# Binding the F94 face of ribosomal protein uL13

A phenylalanine at the start of a short helix marks this site on the target, the large ribosomal subunit protein uL13 from the Microgenomates group. Hydrophobic and small side chains form the surface beside it, with charged residues around the rim. All structures and binding effects here are computed, and only experiments could confirm them.

Target sequence: MTKVTETTRSIKGAEIVRKWHLIDAQNAILGRTVSKITTLLQGKHKRTYVPYLDGGDNIVLINAAQIKVTGNKGSQKEYDSYSGFPGGRTVRTFDELMKISPEKVIRSAVSGMLPKNKHRDQRLARLFIFDDEKHPYADKIEVSETKSE

Starting binder, a 94-residue minibinder: EEYFPFSKEEMIEKIKELEKEIIEFLKKNNIKIDEKKIEKLRKILKENEEDEEILLEKFVLLMIALFFFKGYIEYKNIDESIIKFFDDIIYKLQ

This is the structural model for those sequences.
């Protein structure tokens, strides 16, 4: 009858193209940034998205140490090392945790937001977090997309 | 906006589940936290359930808190750190 069965629009594993995105956390809000990363890692921004295939992209996040929370007014002064009890110099606030490891904070939030399925570890492996602006992926980002700035 | 992965209703549900998981974790490990602080966190949800940005931030902060608490159980003597972290979350969400 018809010969045409070759033009199905289904995505196959060999057809997956993974782009590279640069996200600058300077003045970015934590919750919105984590949500954006999670969406890109899942590939939900692509019109070819299907839940059973991991079509997610690679993410480079820079300036992670400067990410902000809820329009944070810089209130970490209240929780400086001597917050009323003489015994403690341990990590006690989100701001102190961010000073120690912004990467662990952001990675844990992304991990918690990603669906708990067989793709989660692969998606997390495509997330590259840097505390400042220096990173080794400039050539991959440039090739992946033609940014106007 | 276009990067919100859940509807408001889904986000509210996930926040409630996460609050329950945190409370159960603290009770299981005999960590006493002021019930007024827990009720204040719940009140923030109720008062801001139409603000997707605040809901998302609360969800992310609570996920980070649970991850942080679970990591601390291995070190013992974590009660003060957990209590201070709750206070910090409440402050940032106000």
């Amino acid at each position: 009858m018809t010969k045409v069965t070759e033009t199905t629009r289904s995505i196959k594993g060999a057809e997956i193209v993974r782009k590279w995105h640069l996200i600058d956390a300077q003045n970015a809000i934590l919750g919105r940034t984590v949500s954006k990363i999670t969406t890109l890692l899942q590939g939900k921004h692509k019109r070819t998205y299907v839940p059973y295939l991991d079509g997610g992209d690679n993410i480079v996040l820079i300036n992670a140490a400067q990410i902000k929370v809820t329009g944070n007014k810089g209130s970490q002064k209240e929780y400086d090392s001597y917050s009323g009890f003489p015994g403690g110099r341990t990590v006690r606030t989100f701001d102190e945790l961010m000073k120690i490891s912004p990467e662990k904070v952001i990675r844990s939030a992304v991990s918690g937001m990603l669906p708990k399925n067989k793709h989660r570890d692969q998606r997390l492996a495509r997330l590259f977090i840097f505390d400042d602006e220096k990173h080794p992926y400039a050539d991959k980002i440039e090739v992946s997309e033609t940014k106007s700035e | 906006e276009e990067y919100f992965p859940f509807s408001k209703e889904e986000m509210i549900e996930k926040i409630k589940e996460l609050e329950k998981e945190i409370i159960e974790f603290l009770k299981k490990n005999n960590i006493k936290i002021d019930e007024k602080k827990i009720e204040k966190l719940r009140k923030i949800l109720k008062e801001n359930e139409e603000d997707e940005e605040i809901l998302l931030e609360k969800f992310v902060l609570l996920m980070i808190a649970l991850f942080f608490f679970k990591g601390y159980i291995e070190y013992k003597n974590i009660d003060e750190s957990i209590i201070k972290f709750f206070d910090d979350i409440i402050y940032k969400l106000q």

The binder meets the target through its N-terminal loop and helices 3 and 4. Every replacement is in the binder, and each design is built on and compared with the baseline, the best design up to that point.

## The patch around target F94 and L97

F85K, in helix 4, brings a large predicted loss. Binder F85 rests against target T93, F94 and L97, whereas the lysine variant has no reliable bound pose. The likely cost is exchanging an aromatic ring for a charge on a mostly nonpolar patch.

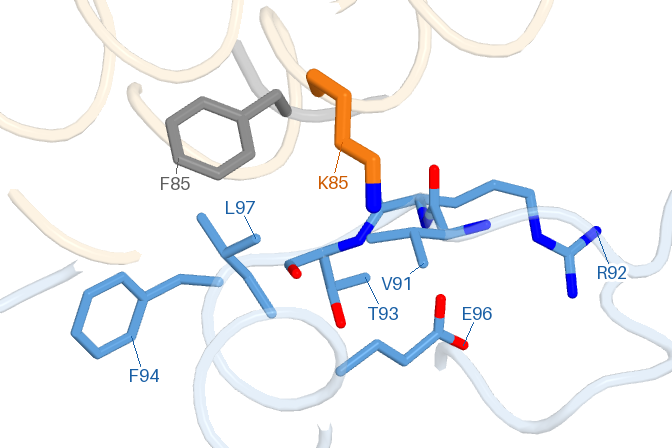
F85K, laid onto the earlier pose near target T93, F94 and L97, with the old side chain gray, the new one orange and target residues blue. Dashes in these pictures mark polar contacts in a single prediction; the description keeps to bonds found in a majority of the models.

With L61M, F68K, Y72R and F85L together, predicted binding is much weaker. The model cannot place this binder with confidence. In the baseline, binder L61 lies against target V69 and F94, F68 against target V91 and L97, and F85 on the same patch, while Y72 has no consistent partner. Disturbing so much hydrophobic packing could explain the result, but no single replacement can be blamed.

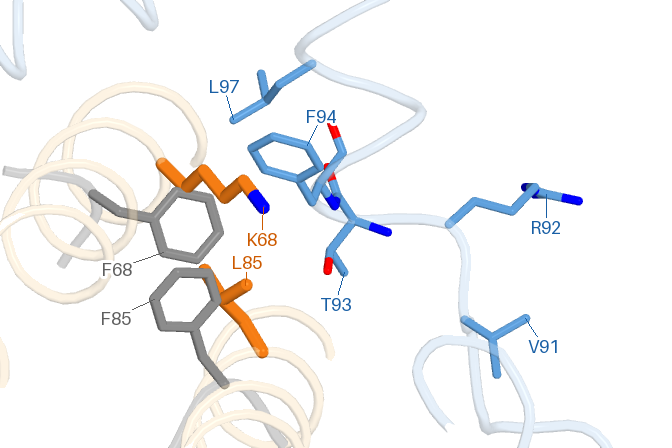
F68K and F85L beside target V91, T93, F94 and L97.

## Helix 3 and the surface near target G31

K58M outperforms the baseline in silico and is carried forward. Neither lysine nor methionine at this helix 3 position touches the target consistently, so the contacts do not explain the gain.

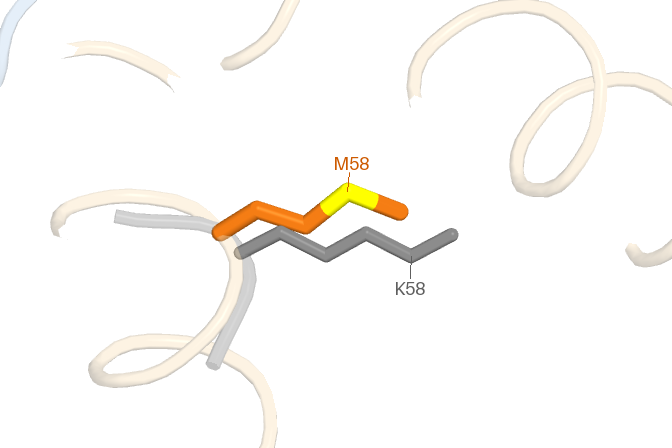
K58M, with no target residue near enough to be drawn.

Predicted affinity decreases sharply for the design combining E2Y, E57R, F59H and F67L. No dependable pose emerges. Binder E57 ordinarily hydrogen-bonds to the backbone of target G31, F59 covers target M113, and F67 meets target S108; E2 only grazes the target. Reversing the charge and replacing both phenylalanines are plausible causes that this design cannot separate.

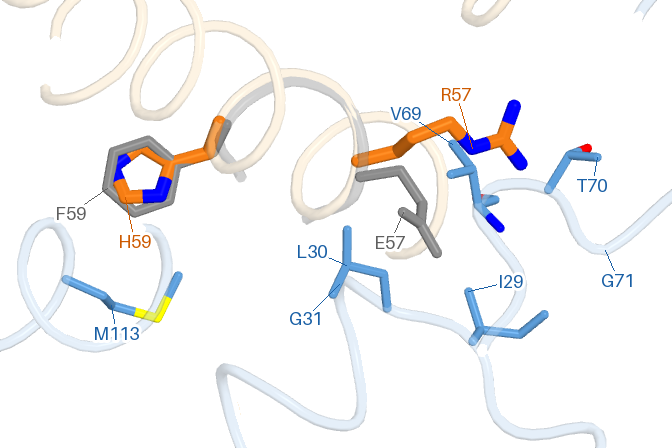
E57R and F59H near target I29, G31, V69 and M113.

For V60M, the predicted effect is strongly negative. The binder's valine, in helix 3, fits against target L30, G31 and V34. Methionine keeps V34 and reaches target M113 but leaves L30 and G31. Both side chains are nonpolar, which suggests that the longer one lacks room.

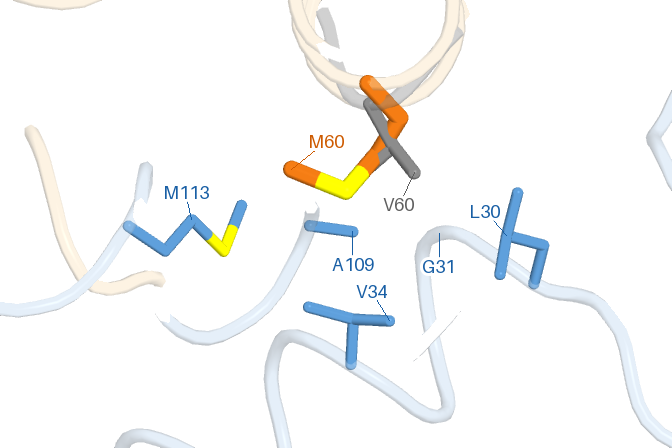
V60M among target L30, G31, V34 and M113.

## The rim, from target D95 to S35

F4W, K84A, F85V and K92V jointly underperform in silico. The pose shifts. In helix 4, binder V85 retains target T93 but not F94 or L97, and V92 gives up the lysine's packing on target V69 and F94 and its salt bridge to target D95. Binder A84 loses target V91, while loop position 4 stays peripheral. Shortening these helix 4 side chains probably leaves the patch poorly covered.

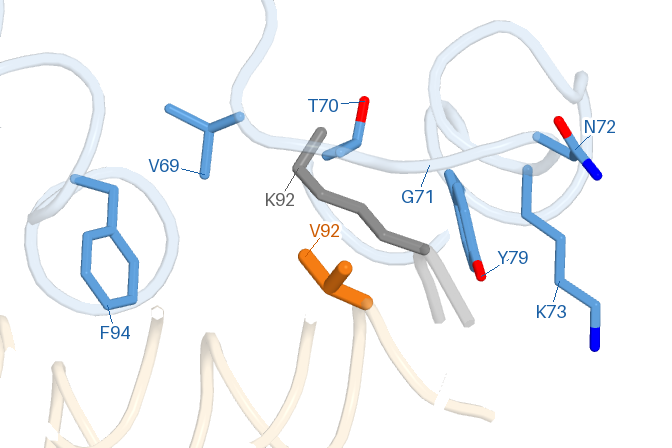
K92V near target V69, T70 and F94.

The combination of P5A, F6Y, V60A and K84E yields a large predicted gain and becomes the baseline, with K58M retained. Binder P5 packs on target S35 and M113; alanine, which unlike proline has a backbone NH, makes backbone hydrogen bonds to target S35 and T39 and packs on T38. Binder Y6 keeps the ring contact with target M113 and adds a hydrogen bond to its backbone.

Binder A60 contacts only target L30, perhaps easing a tight fit. Binder E84 forms a salt bridge with target R92, where the lysine rested on target V91. Each change is chemically reasonable, but the credit belongs to the set.

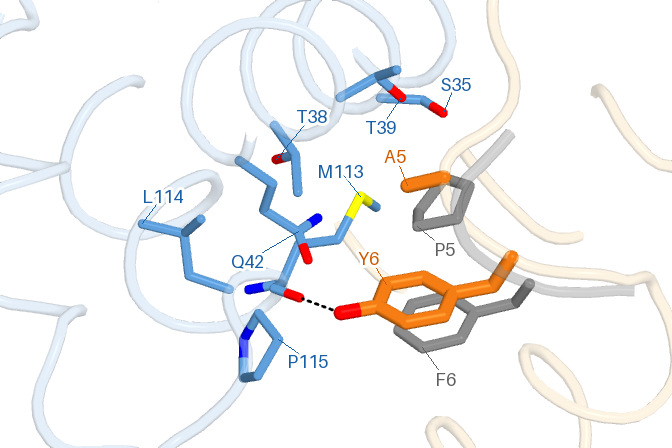
P5A and F6Y alongside target S35, T38, T39 and M113.

Predicted binding is weaker with K14Y, E53D, F68L and Y91L. Binder L68 still meets target V91 but no longer L97, L91 loses the tyrosine's contact with target Q76, and binder I64 comes off target F94. Binder D53 preserves the salt bridge to target R32, and position 14, in helix 1, stays out of the interface. Reduced packing from the smaller leucines is a likely contributor.

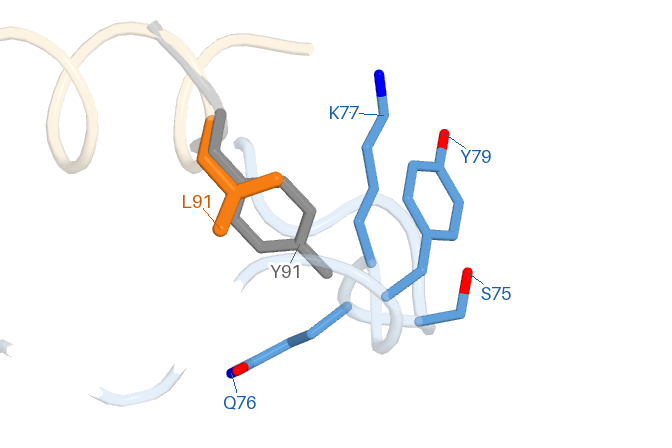
Y91L near target S75, Q76, K77 and Y79.

## The helix bearing target A109 and G112

M63N underperforms by a wide margin in silico. Binder M63, in helix 3, lies over target A109 and G112, whose minimal side chains leave space for a long nonpolar partner. With asparagine the binder adopts a different pose, in which this residue merely brushes target K44. A short polar amide seems ill suited to filling that space.

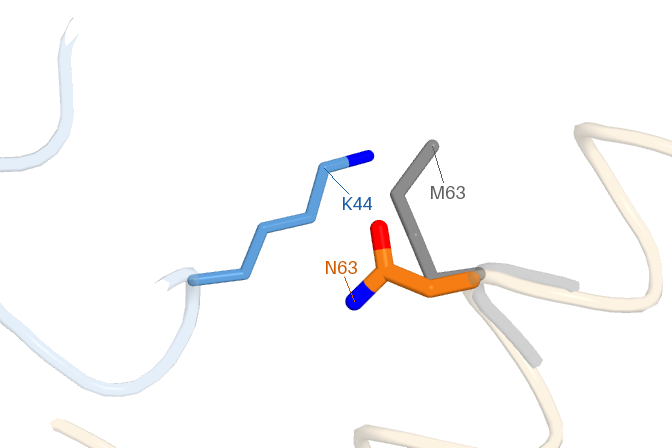
M63N near target K44, with the old binder laid onto the new pose.

A predicted loss follows from E2D, I54G, M63Q and I64L. Binder Q63 holds target G112 but not A109, and L64 trades target A109 for L97 while keeping F94 and V105. Binder G54 loses the contact with target G71, and position 2 has no steady partner either way. Elsewhere, binder F68 leaves target L97 and K92 leaves target V69. Uncovering A109 may matter, although its share is not isolated.

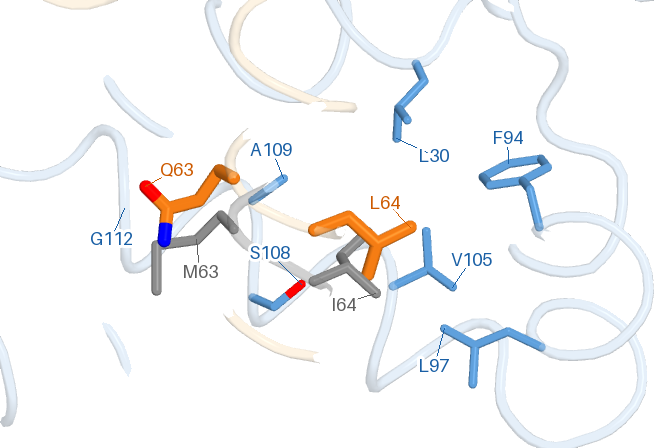
I64L and M63Q facing target F94, L97, V105, A109 and G112.

## Target L30 and the loop through R92

When F4L, A5S, A60F and S81V are combined, predicted affinity decreases steeply. The model finds no convincing complex. Binder A60 sits close to target L30, so phenylalanine may crowd the spot, as methionine appears to. Valine also lacks the hydroxyl with which binder S81 bonds to the backbone of target V91. The roles of the loop replacements, at the anchoring A5 and marginal F4, remain unresolved.

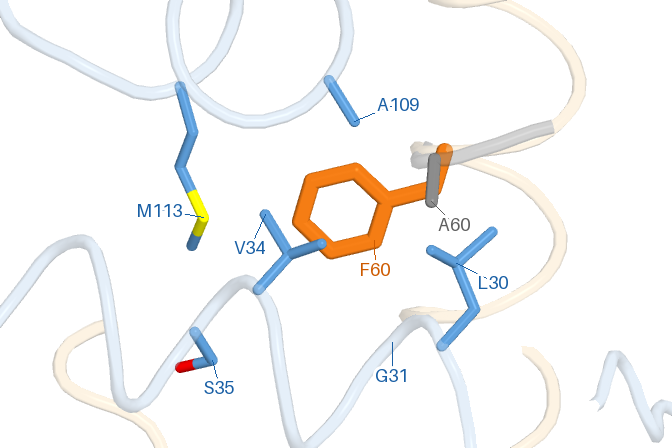
A60F among target L30, G31, V34 and M113.

E80I leaves predicted binding essentially unchanged and is not kept. At this edge of helix 4, glutamate only skims target R92 and isoleucine only skims target T90 and V91. Contacts rearrange elsewhere, with binder Y75 reaching target I100 and I64 leaving target F94, to no net benefit.

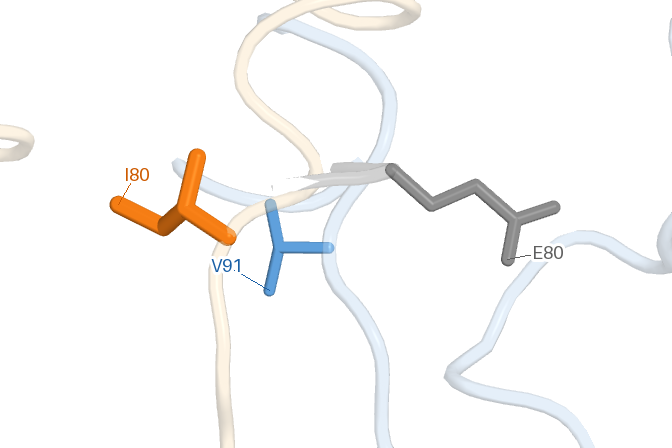
E80I beside target V91, with the old binder laid onto the new pose.

The predicted effect of F4L, S81V, E84K and D88S is strongly negative. Binder K84 puts a positive charge next to target R92 in place of the salt bridge, and V81 loses the hydrogen bond to target V91. Binder S88 retains the aspartate's bond to the target F94 backbone, and L4 remains marginal. Binder F59, L61 and I64 also lose some packing. Repulsion and the missing hydrogen bond are the likeliest explanations, though neither is tested alone.

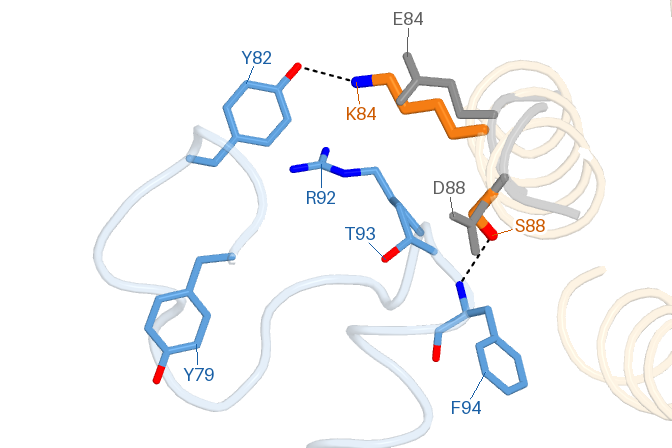
D88S and E84K near target R92, T93 and F94.

## Contacts at target M113, F94 and G31

Y3K, F4Y, Y6K and F85I make predicted binding weaker. Binder K3 loses the tyrosine's backbone bond to target S35 and its packing on T39 and H45. Binder K6 no longer engages target M113, and Y4 has no steady contact. In helix 4, I85 keeps target T93 and L97 but misses F94. Both the loosened loop and the missing ring at position 85 could contribute.

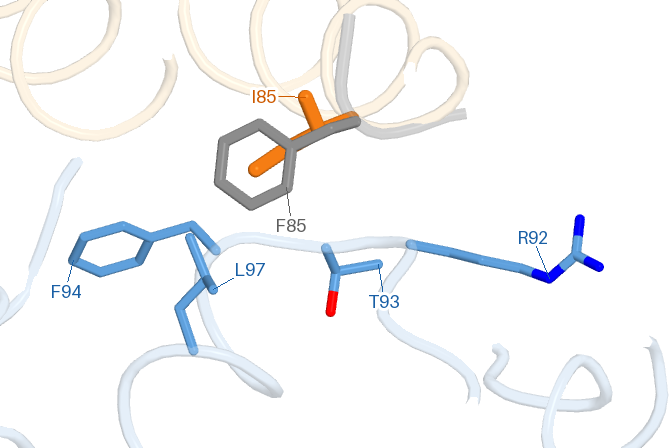
F85I against target T93, F94 and L97.

E57L produces a large predicted loss. Binder E57 packs on target I29 and V69 while hydrogen-bonding to the G31 backbone. Leucine keeps only V69, and binder I64 and F68 lose target F94 and V91, respectively. The carboxylate probably helps position helix 3 by accepting a hydrogen bond, which leucine's side chain cannot do.

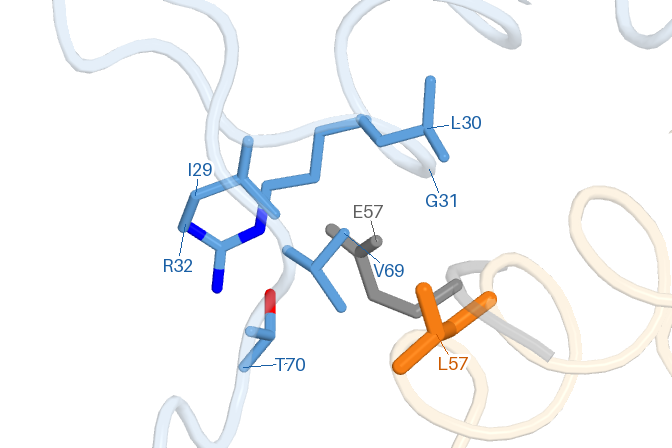
E57L near target I29, G31 and V69.

## What the interface asks of a binder

The best design carries P5A, F6Y, K58M, V60A and K84E. Its modelled interface is confident, and its predicted binding is much stronger than that of the starting binder.

Its sequence: EEYFAYSKEEMIEKIKELEKEIIEFLKKNNIKIDEKKIEKLRKILKENEEDEEILLEMFALLMIALFFFKGYIEYKNIDESIIEFFDDIIYKLQ

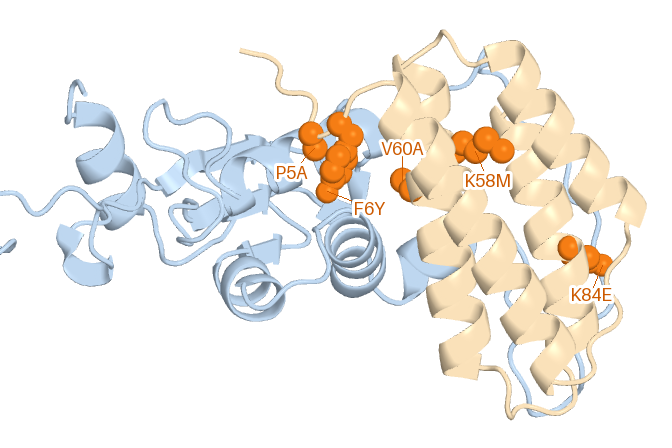
The whole final complex, with the target pale blue, the binder pale orange and side chains that differ from the start as orange spheres.

The predictions favor a hydrophobic center held by specific polar contacts. Single replacements support binder F85 on target F94 and L97, M63 over target A109 and G112, and E57 at the target G31 backbone. They also favor methionine over lysine at binder position 58, for reasons the contacts leave open. Binder position 60 appears to need a small side chain, while nonpolar L61, I64, F59, F67 and F68 complete the modelled packing.

Combined replacements give less direct support to binder Y3, A5 and Y6 along target S35, T39 and M113, to S81 at the target V91 backbone, and to E84 opposite target R92. Binder E53 and K92 pair with target R32 and D95 at the rim.

The predictions argue against lysine at binder position 85, polar amides at 63, bulk at 60, loss of the hydrogen-bond acceptor at 57 and, more tentatively, a positive charge facing target R92.